Biochemist: The target is a bacterial MaoC family dehydratase, with this sequence: MSPPSFSSLARRSQNVIPAEDLQNFLDTFLYREPAVLLDEITHLDPETGRVRALLDTARALPFAASQRVTDLHPAHVSGAELVMATGSLGCLHAYFFHGCRWDQGWAGFGNRIHRADFKQLARIGPVVELNSQETKTRIGPSRVVIRFTFEFFQDGNPVYVGDQSAMFVKNKAIA

The starting minibinder is: DDEILKVKIYFDDDDDDSATVYLRVSLDQLKKKGFAKFKVKVKDKDGNIEDVTVIVFQGANGTLYASYRFPDDD

Folding the sequences together gives this model.
Amino acid sequence: MSPPSFSSLARRSQNVIPAEDLQNFLDTFLYREPAVLLDEITHLDPETGRVRALLDTARALPFAASQRVTDLHPAHVSGAELVMATGSLGCLHAYFFHGCRWDQGWAGFGNRIHRADFKQLARIGPVVELNSQETKTRIGPSRVVIRFTFEFFQDGNPVYVGDQSAMFVKNKAIA
Amino acid sequence: DDEILKVKIYFDDDDDDSATVYLRVSLDQLKKKGFAKFKVKVKDKDGNIEDVTVIVFQGANGTLYASYRFPDDD
């Protein structure tokens, strides 16, 4: 019998989040791991509401792997993948910082993209540094609304800047 | 070593309704604790009073940032 195994994300992040806790997030999350688009959590600061993570661009990414690559249009991390990564960051943030746990009946939804700037193409190969910062929250017993600033970098250069909000709601149990 | 930080607090998703607060921030506290917390009362355009917590922290470049949290709903 093999010992329990954790996903690569949970193992790589265990200095920041206990691997069992991050594995529970992954096992109960809306998306299966290929669409999570986070490969390591490097920093959590619940006091200021900040998360830092890495996206490994050398692996097959859902949209990037389907591109028709030419000399005029090189392989790159798609804008869709960057926006999806903001969703996963927001969900992880709400889960760990605000108690919006999927195994307790919470669900997360996009609310509004106030701004999404694609600063330059993110190349395949170098990691993308993912940063999120909550800027505004409303916390209720069954509803949490969080606004975020997202700043993504590759090799020190900005590739994405976002100002986005998400809503998290707790489903009532069927009684 | 105190600075005055202007923080604009938006009440709505459209950023059409806001209040401005001015916070006296101790730079020594930010260096020692990493953040400073303030509780402020602000009024929206309809006259409703909200007790808002503002968290001030310093970015890597030394710039002061603020995040604000509205209270738990009833």

Every structure and binding change we discuss is a computed prediction, not a measurement.

Give me a call on the binder replacement D74N: keep, cut, or indifferent?

Structural biologist: Indifferent; predicted binding is flat. Asp74, the binder's last residue, has no stable contact with the target, and Asn74 only grazes the target's Pro141. Removing a charge there seems to matter little, and the starting design remains the template.

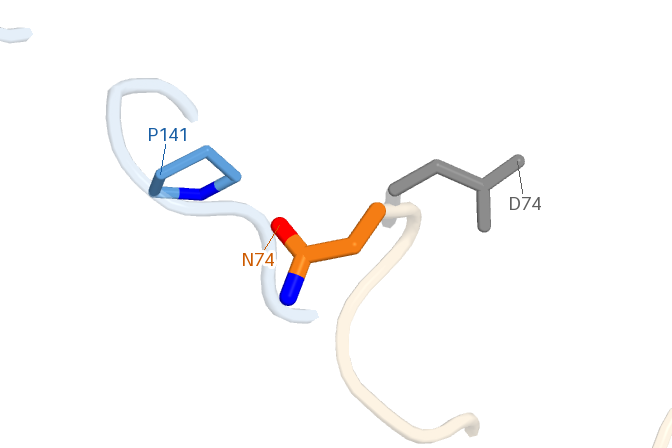
D74N near the target's Pro141, with the old side chain gray, the new one orange and target residues blue. These views use one predicted model apiece and draw its polar contacts as dashes; some don't hold up in repeat predictions, and the text doesn't count them.

Biochemist: Would Y68L with F70H tighten or loosen the grip on the target?

Structural biologist: Loosen it sharply, the prediction says, with no reliable bound structure. In the template, the binder's fifth strand pairs with a target strand: Tyr68 makes backbone hydrogen bonds with the target's Thr135 and Thr137, and Phe70 with Thr137. Both rings rest against target Lys136, and Phe70 against Arg138 too. Leucine and histidine could make the same backbone bonds, so I suspect lost packing, though I can't say which replacement matters more.

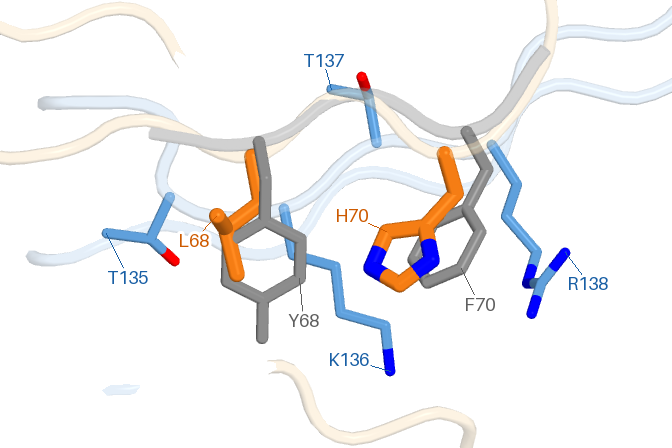
Y68L and F70H laid onto the earlier design's pose, beside target Thr135, Lys136, Thr137 and Arg138.

Biochemist: Following E50N and A66I, how does the binder compare with the template?

Structural biologist: It is predicted to bind worse, and its placement becomes uncertain. Glu50, on the binder's fourth strand, forms a salt bridge with target Arg138, which neutral asparagine cannot reproduce. Ala66, on the fifth, just brushes target Thr135, where isoleucine might be too bulky. Either could be responsible.

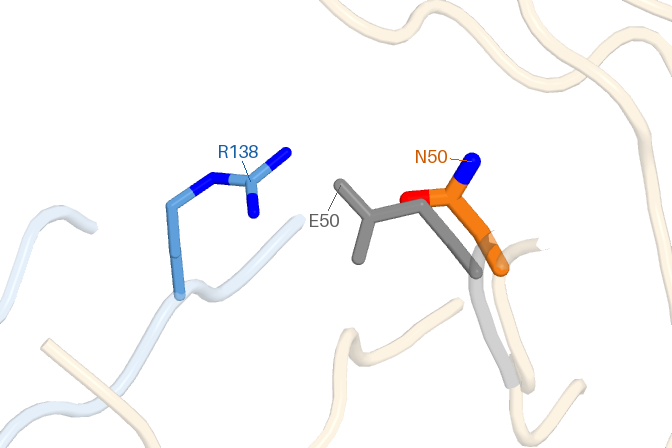
E50N beside the target's Arg138.

Biochemist: Where does the F35T variant land relative to the template?

Structural biologist: On par in predicted binding, so we leave it out. Phe35, in a binder loop, leans on target Glu47, and the smaller threonine does too. The salt bridge from binder Lys37 to Glu47 disappears, at no evident cost here.

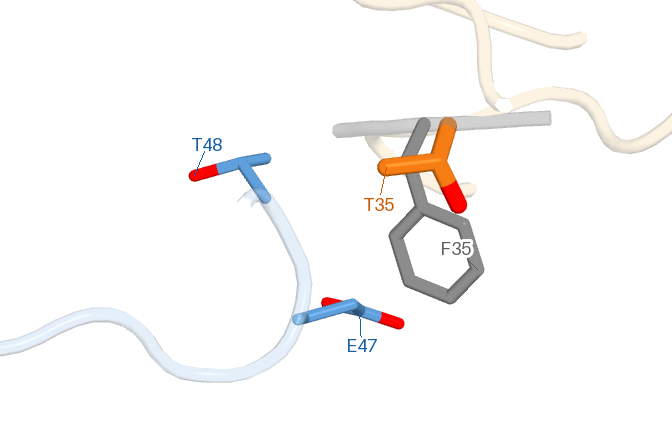
F35T beside the target's Glu47 and Thr48.

Biochemist: Rank F11I plus D51N against the template: which binds more strongly?

Structural biologist: The variant is predicted to be stronger, and becomes the template. The contacts don't explain why. Ile11, in a binder loop, keeps Phe11's backbone hydrogen bond to target Arg138, and position 51, on the fourth strand, has no lasting target contact before or after. Binder Asp13 even loses its hydrogen bond to target Asn111. Neither replacement can be credited alone.

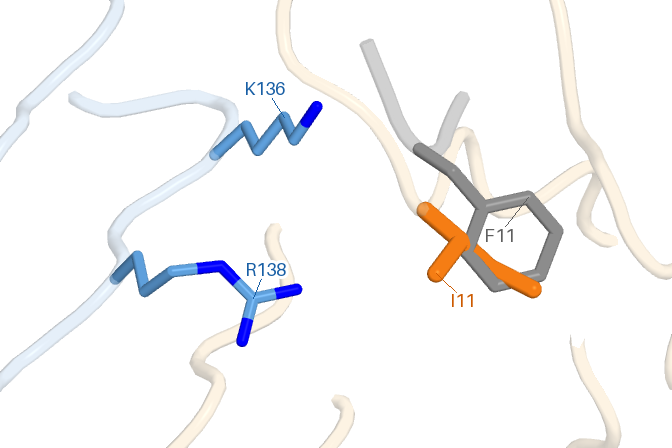
F11I beside the target's Lys136 and Arg138.

Biochemist: Is D12E with F35W expected to increase affinity?

Structural biologist: No; a large decrease is expected, and no convincing complex emerges. The binder's loop residue Asp12 has a backbone hydrogen bond to target Lys136, while Phe35 now lies against target Glu47 and Thr48. Tryptophan may be too large for that spot, or the longer glutamate may unsettle its loop.

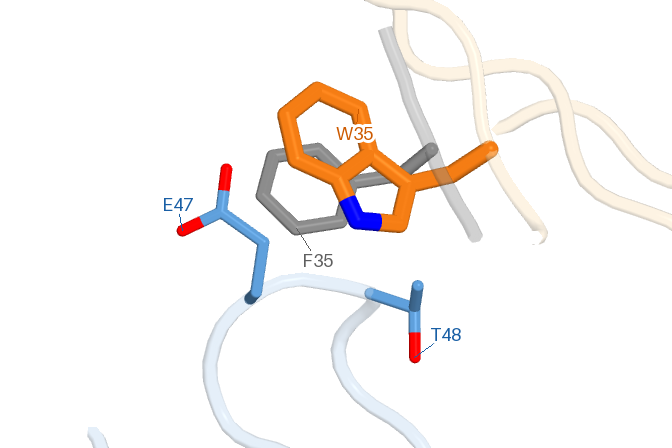
F35W beside the target's Glu47 and Thr48.

Biochemist: Keep, cut, or indifferent on Y68A with R69L?

Structural biologist: Cut; predicted binding falls steeply, leaving no trustworthy pose. Alanine removes the ring that covers target Lys136. Its neighbor on the binder strand, Arg69, makes a salt bridge with target Glu134 and a hydrogen bond to the backbone of Pro46, and leucine's side chain can do neither. Both losses plausibly contribute.

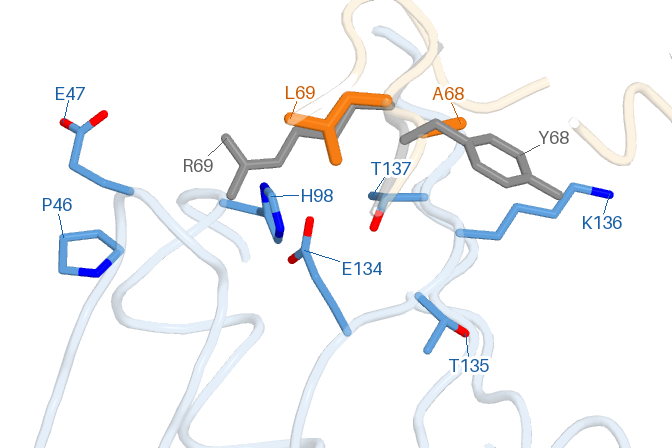
R69L and Y68A laid onto the earlier design's pose, among target Pro46, Glu47, His98 and Glu134 through Thr137.

Biochemist: Would E50D with Y68A tighten or loosen the grip?

Structural biologist: Loosen it greatly, by the prediction, and the binder again has no clear placement. Aspartate keeps Glu50's charge but is one carbon shorter, so it may struggle to reach target Arg138. Alanine again takes away the ring over target Lys136. The recurring losses suggest Tyr68 matters, although it is never replaced alone.

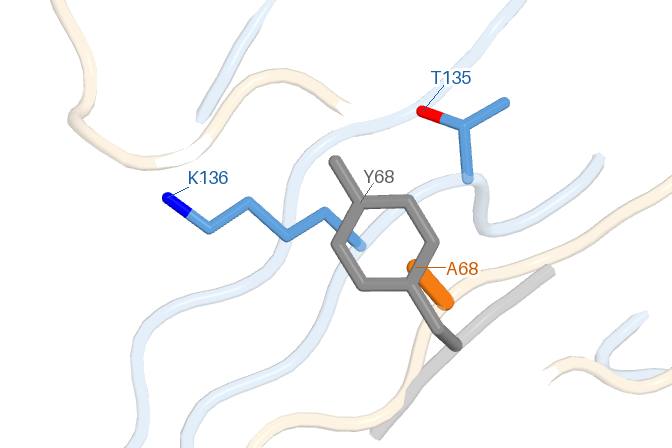
Y68A beside the target's Thr135 and Lys136.

Biochemist: Following F57I and D74V, how does the binder compare?

Structural biologist: Its computed binding is far worse than the template's, with no dependable pose. Phe57, on the binder's fourth strand, sits against target Thr48 and Gln133, and branched isoleucine may not cover them as a flat ring does. Asp74 has no stable contact to lose, so F57I is my suspect, though valine's effect isn't separated out.

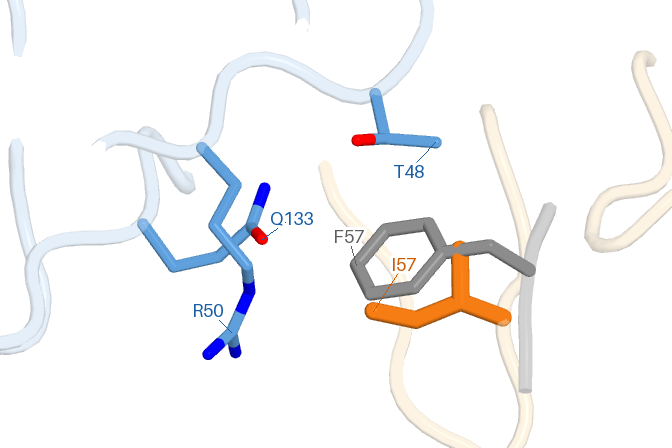
F57I near the target's Thr48, Arg50 and Gln133.

Biochemist: Where does E50R with F57Y land?

Structural biologist: Far below the template in predicted binding, with the complex left uncertain. Arginine turns the binder's salt bridge with target Arg138 into a likely repulsion. Tyrosine keeps a ring for target Thr48 and Gln133 but adds a hydroxyl that needs room and a partner. The charge reversal could suffice, so this says little about tyrosine.

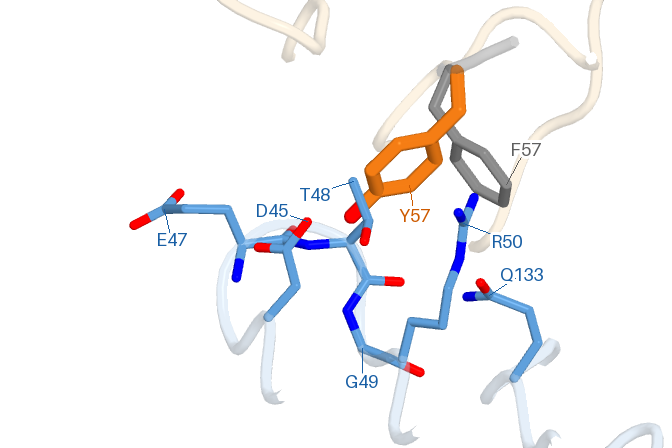
F57Y laid onto the earlier design's pose, near target Asp45, Glu47, Thr48, Gly49, Arg50 and Gln133.

Biochemist: Rank Y10E plus I11K against the template.

Structural biologist: The template is predicted to bind much more strongly. Glu10, on the binder's first strand, keeps Tyr10's backbone hydrogen bond to target Lys136. But Lys11 loses Ile11's bond to target Arg138 and only skims it and Lys136, perhaps because like charges repel. Binder Asp13 gains contacts with target His114 and Lys136. Meanwhile the binder loses backbone bonds from Asp12 to Lys136 and Phe70 to Ile139, plus Asp15's salt bridge with Arg147, which suggests the loop has shifted.

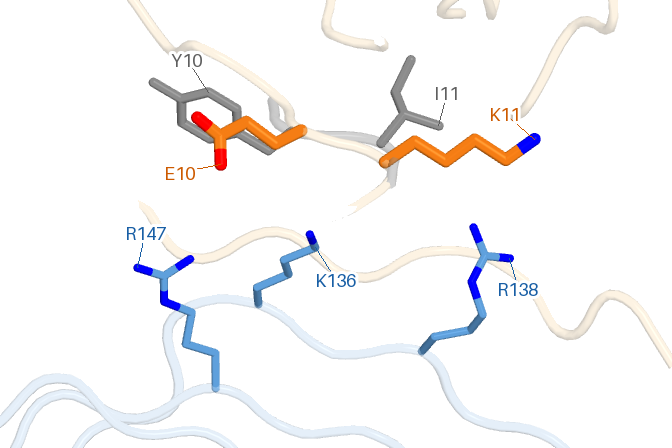
I11K and Y10E near the target's Lys136, Arg138 and Arg147.

Biochemist: Is F35T, on the current template, expected to increase affinity?

Structural biologist: No; this time a decrease is expected. Threonine still touches target Glu47 but loses the ring's contact with Thr48. Binder Arg69 gains packing against target Ile139 while losing its bonds to Pro46 and Glu134, and binder Ser67 loses its hydrogen bond to the Glu134 backbone. A replacement tolerated in one design can apparently be costly in a close relative.

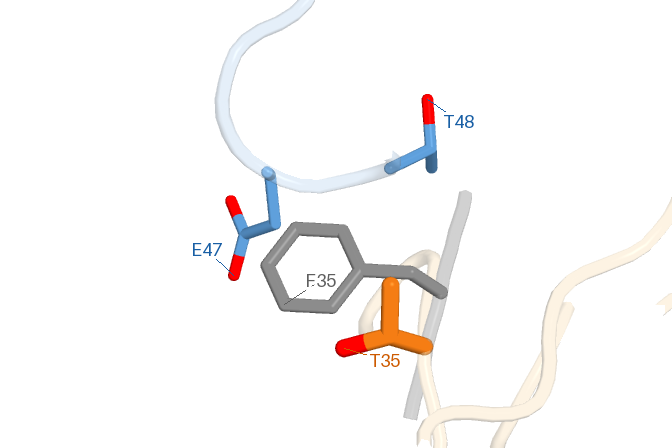
F35T beside the target's Glu47 and Thr48.

Biochemist: What's your call on K37S?

Structural biologist: Cut; predicted binding drops sharply, and no credible pose remains. Lys37, on the binder's third strand, forms a salt bridge with target Glu47, and serine has neither its charge nor its reach. This single replacement shows that the template depends on the lysine. The first F35T variant lost that bridge without penalty, though, so the bridge may not be the whole explanation.

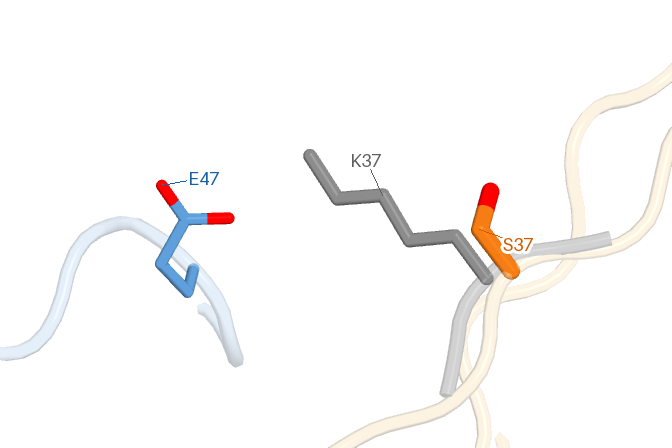
K37S beside the target's Glu47.

Biochemist: Would F35Y with D74N tighten or loosen the grip?

Structural biologist: Tighten it, according to the prediction, and both enter the template. Tyr35 preserves phenylalanine's packing against target Glu47 and Thr48 and adds a hydrogen bond to Glu47, a natural partner for a hydroxyl. Asn74, like Asp74, has no persistent target contact. D74N alone made little difference earlier, so tyrosine is the likelier cause, though it isn't isolated.

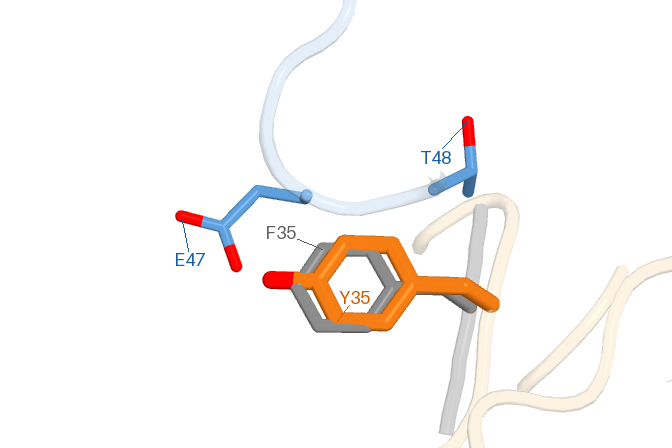
F35Y beside the target's Glu47 and Thr48.

Biochemist: Following Y10D and I55R, how does the binder compare?

Structural biologist: It is predicted to bind far worse. Asp10 retains the backbone bond to target Lys136. On the binder's fourth strand, Arg55 trades Ile55's packing against target Thr48 for a hydrogen bond to the Glu47 backbone, possibly a poor exchange. Binder Asp13 gains a salt bridge with Lys136, but the Asp12 bond to Lys136, the Asp15 bridge to Arg147 and the Ser67 bond to Glu134 all go. Those first two losses also accompany Y10E, hinting that an acid at position 10 disturbs the adjoining loop.

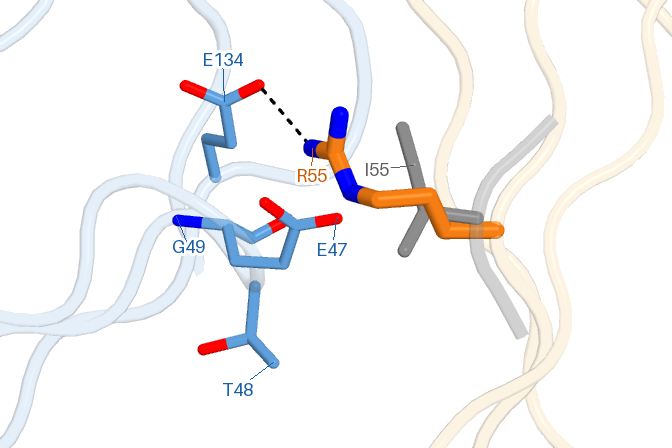
I55R near the target's Glu47, Thr48, Gly49 and Glu134.

Biochemist: Where does P71H land?

Structural biologist: Above the template in predicted binding, so it is kept. At the end of the binder's fifth strand, histidine only brushes target Ile139, as proline does. The change is next door: binder Asp72 leaves target Gly140 and Pro141 to lie against Arg138 and form a salt bridge with it. Removing proline's backbone constraint may allow that shift.

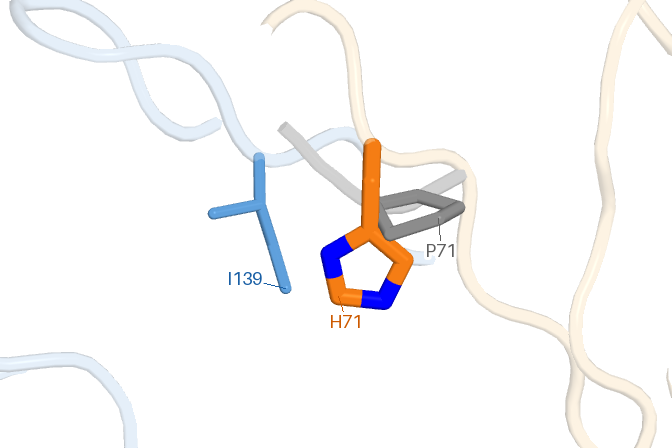
P71H beside the target's Ile139.

Biochemist: Which design is best overall?

Structural biologist: This one, carrying F11I, F35Y, D51N, P71H and D74N. It is predicted to bind far better than the start, with a confidently modelled interface. Its sequence is: DDEILKVKIYIDDDDDDSATVYLRVSLDQLKKKGYAKFKVKVKDKDGNIENVTVIVFQGANGTLYASYRFHDDN

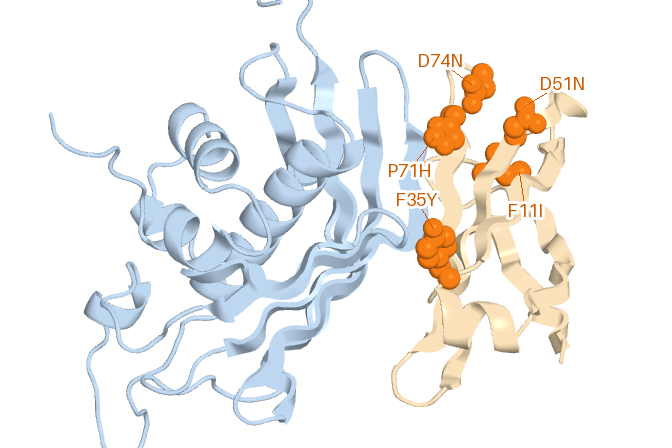
The final complex, with the target pale blue, the binder pale orange and side chains that differ from the start as orange spheres.

Biochemist: So what does this target want from a binder?

Structural biologist: The predictions favor a strand that pairs with target Thr135 through Ile139, with aromatic rings at binder positions 68 and 70 over Lys136 and Arg138. Binder positions 10 to 12 add backbone bonds to those same two basic residues.

They also favor matched charges. The binder's Glu50 and Asp72 meet target Arg138, and its aspartates at 13 to 15 meet Arg143, Arg112, Lys136 and Arg147. Binder Lys37 and Arg69 answer target Glu47 and Glu134. Around target Thr48, the preference is for packing from binder Ile55, Phe57 and Tyr35, which also hydrogen bonds to Glu47. Histidine is favored over proline at 71.

The clearest things to avoid are serine at 37 and, depending on the template, threonine at 35. On the weaker evidence of paired replacements, the predictions also discourage shrinking the rings at 57, 68 and 70, altering Glu50 or Arg69, tryptophan at 35, and adding charges at 10, 11 or 55.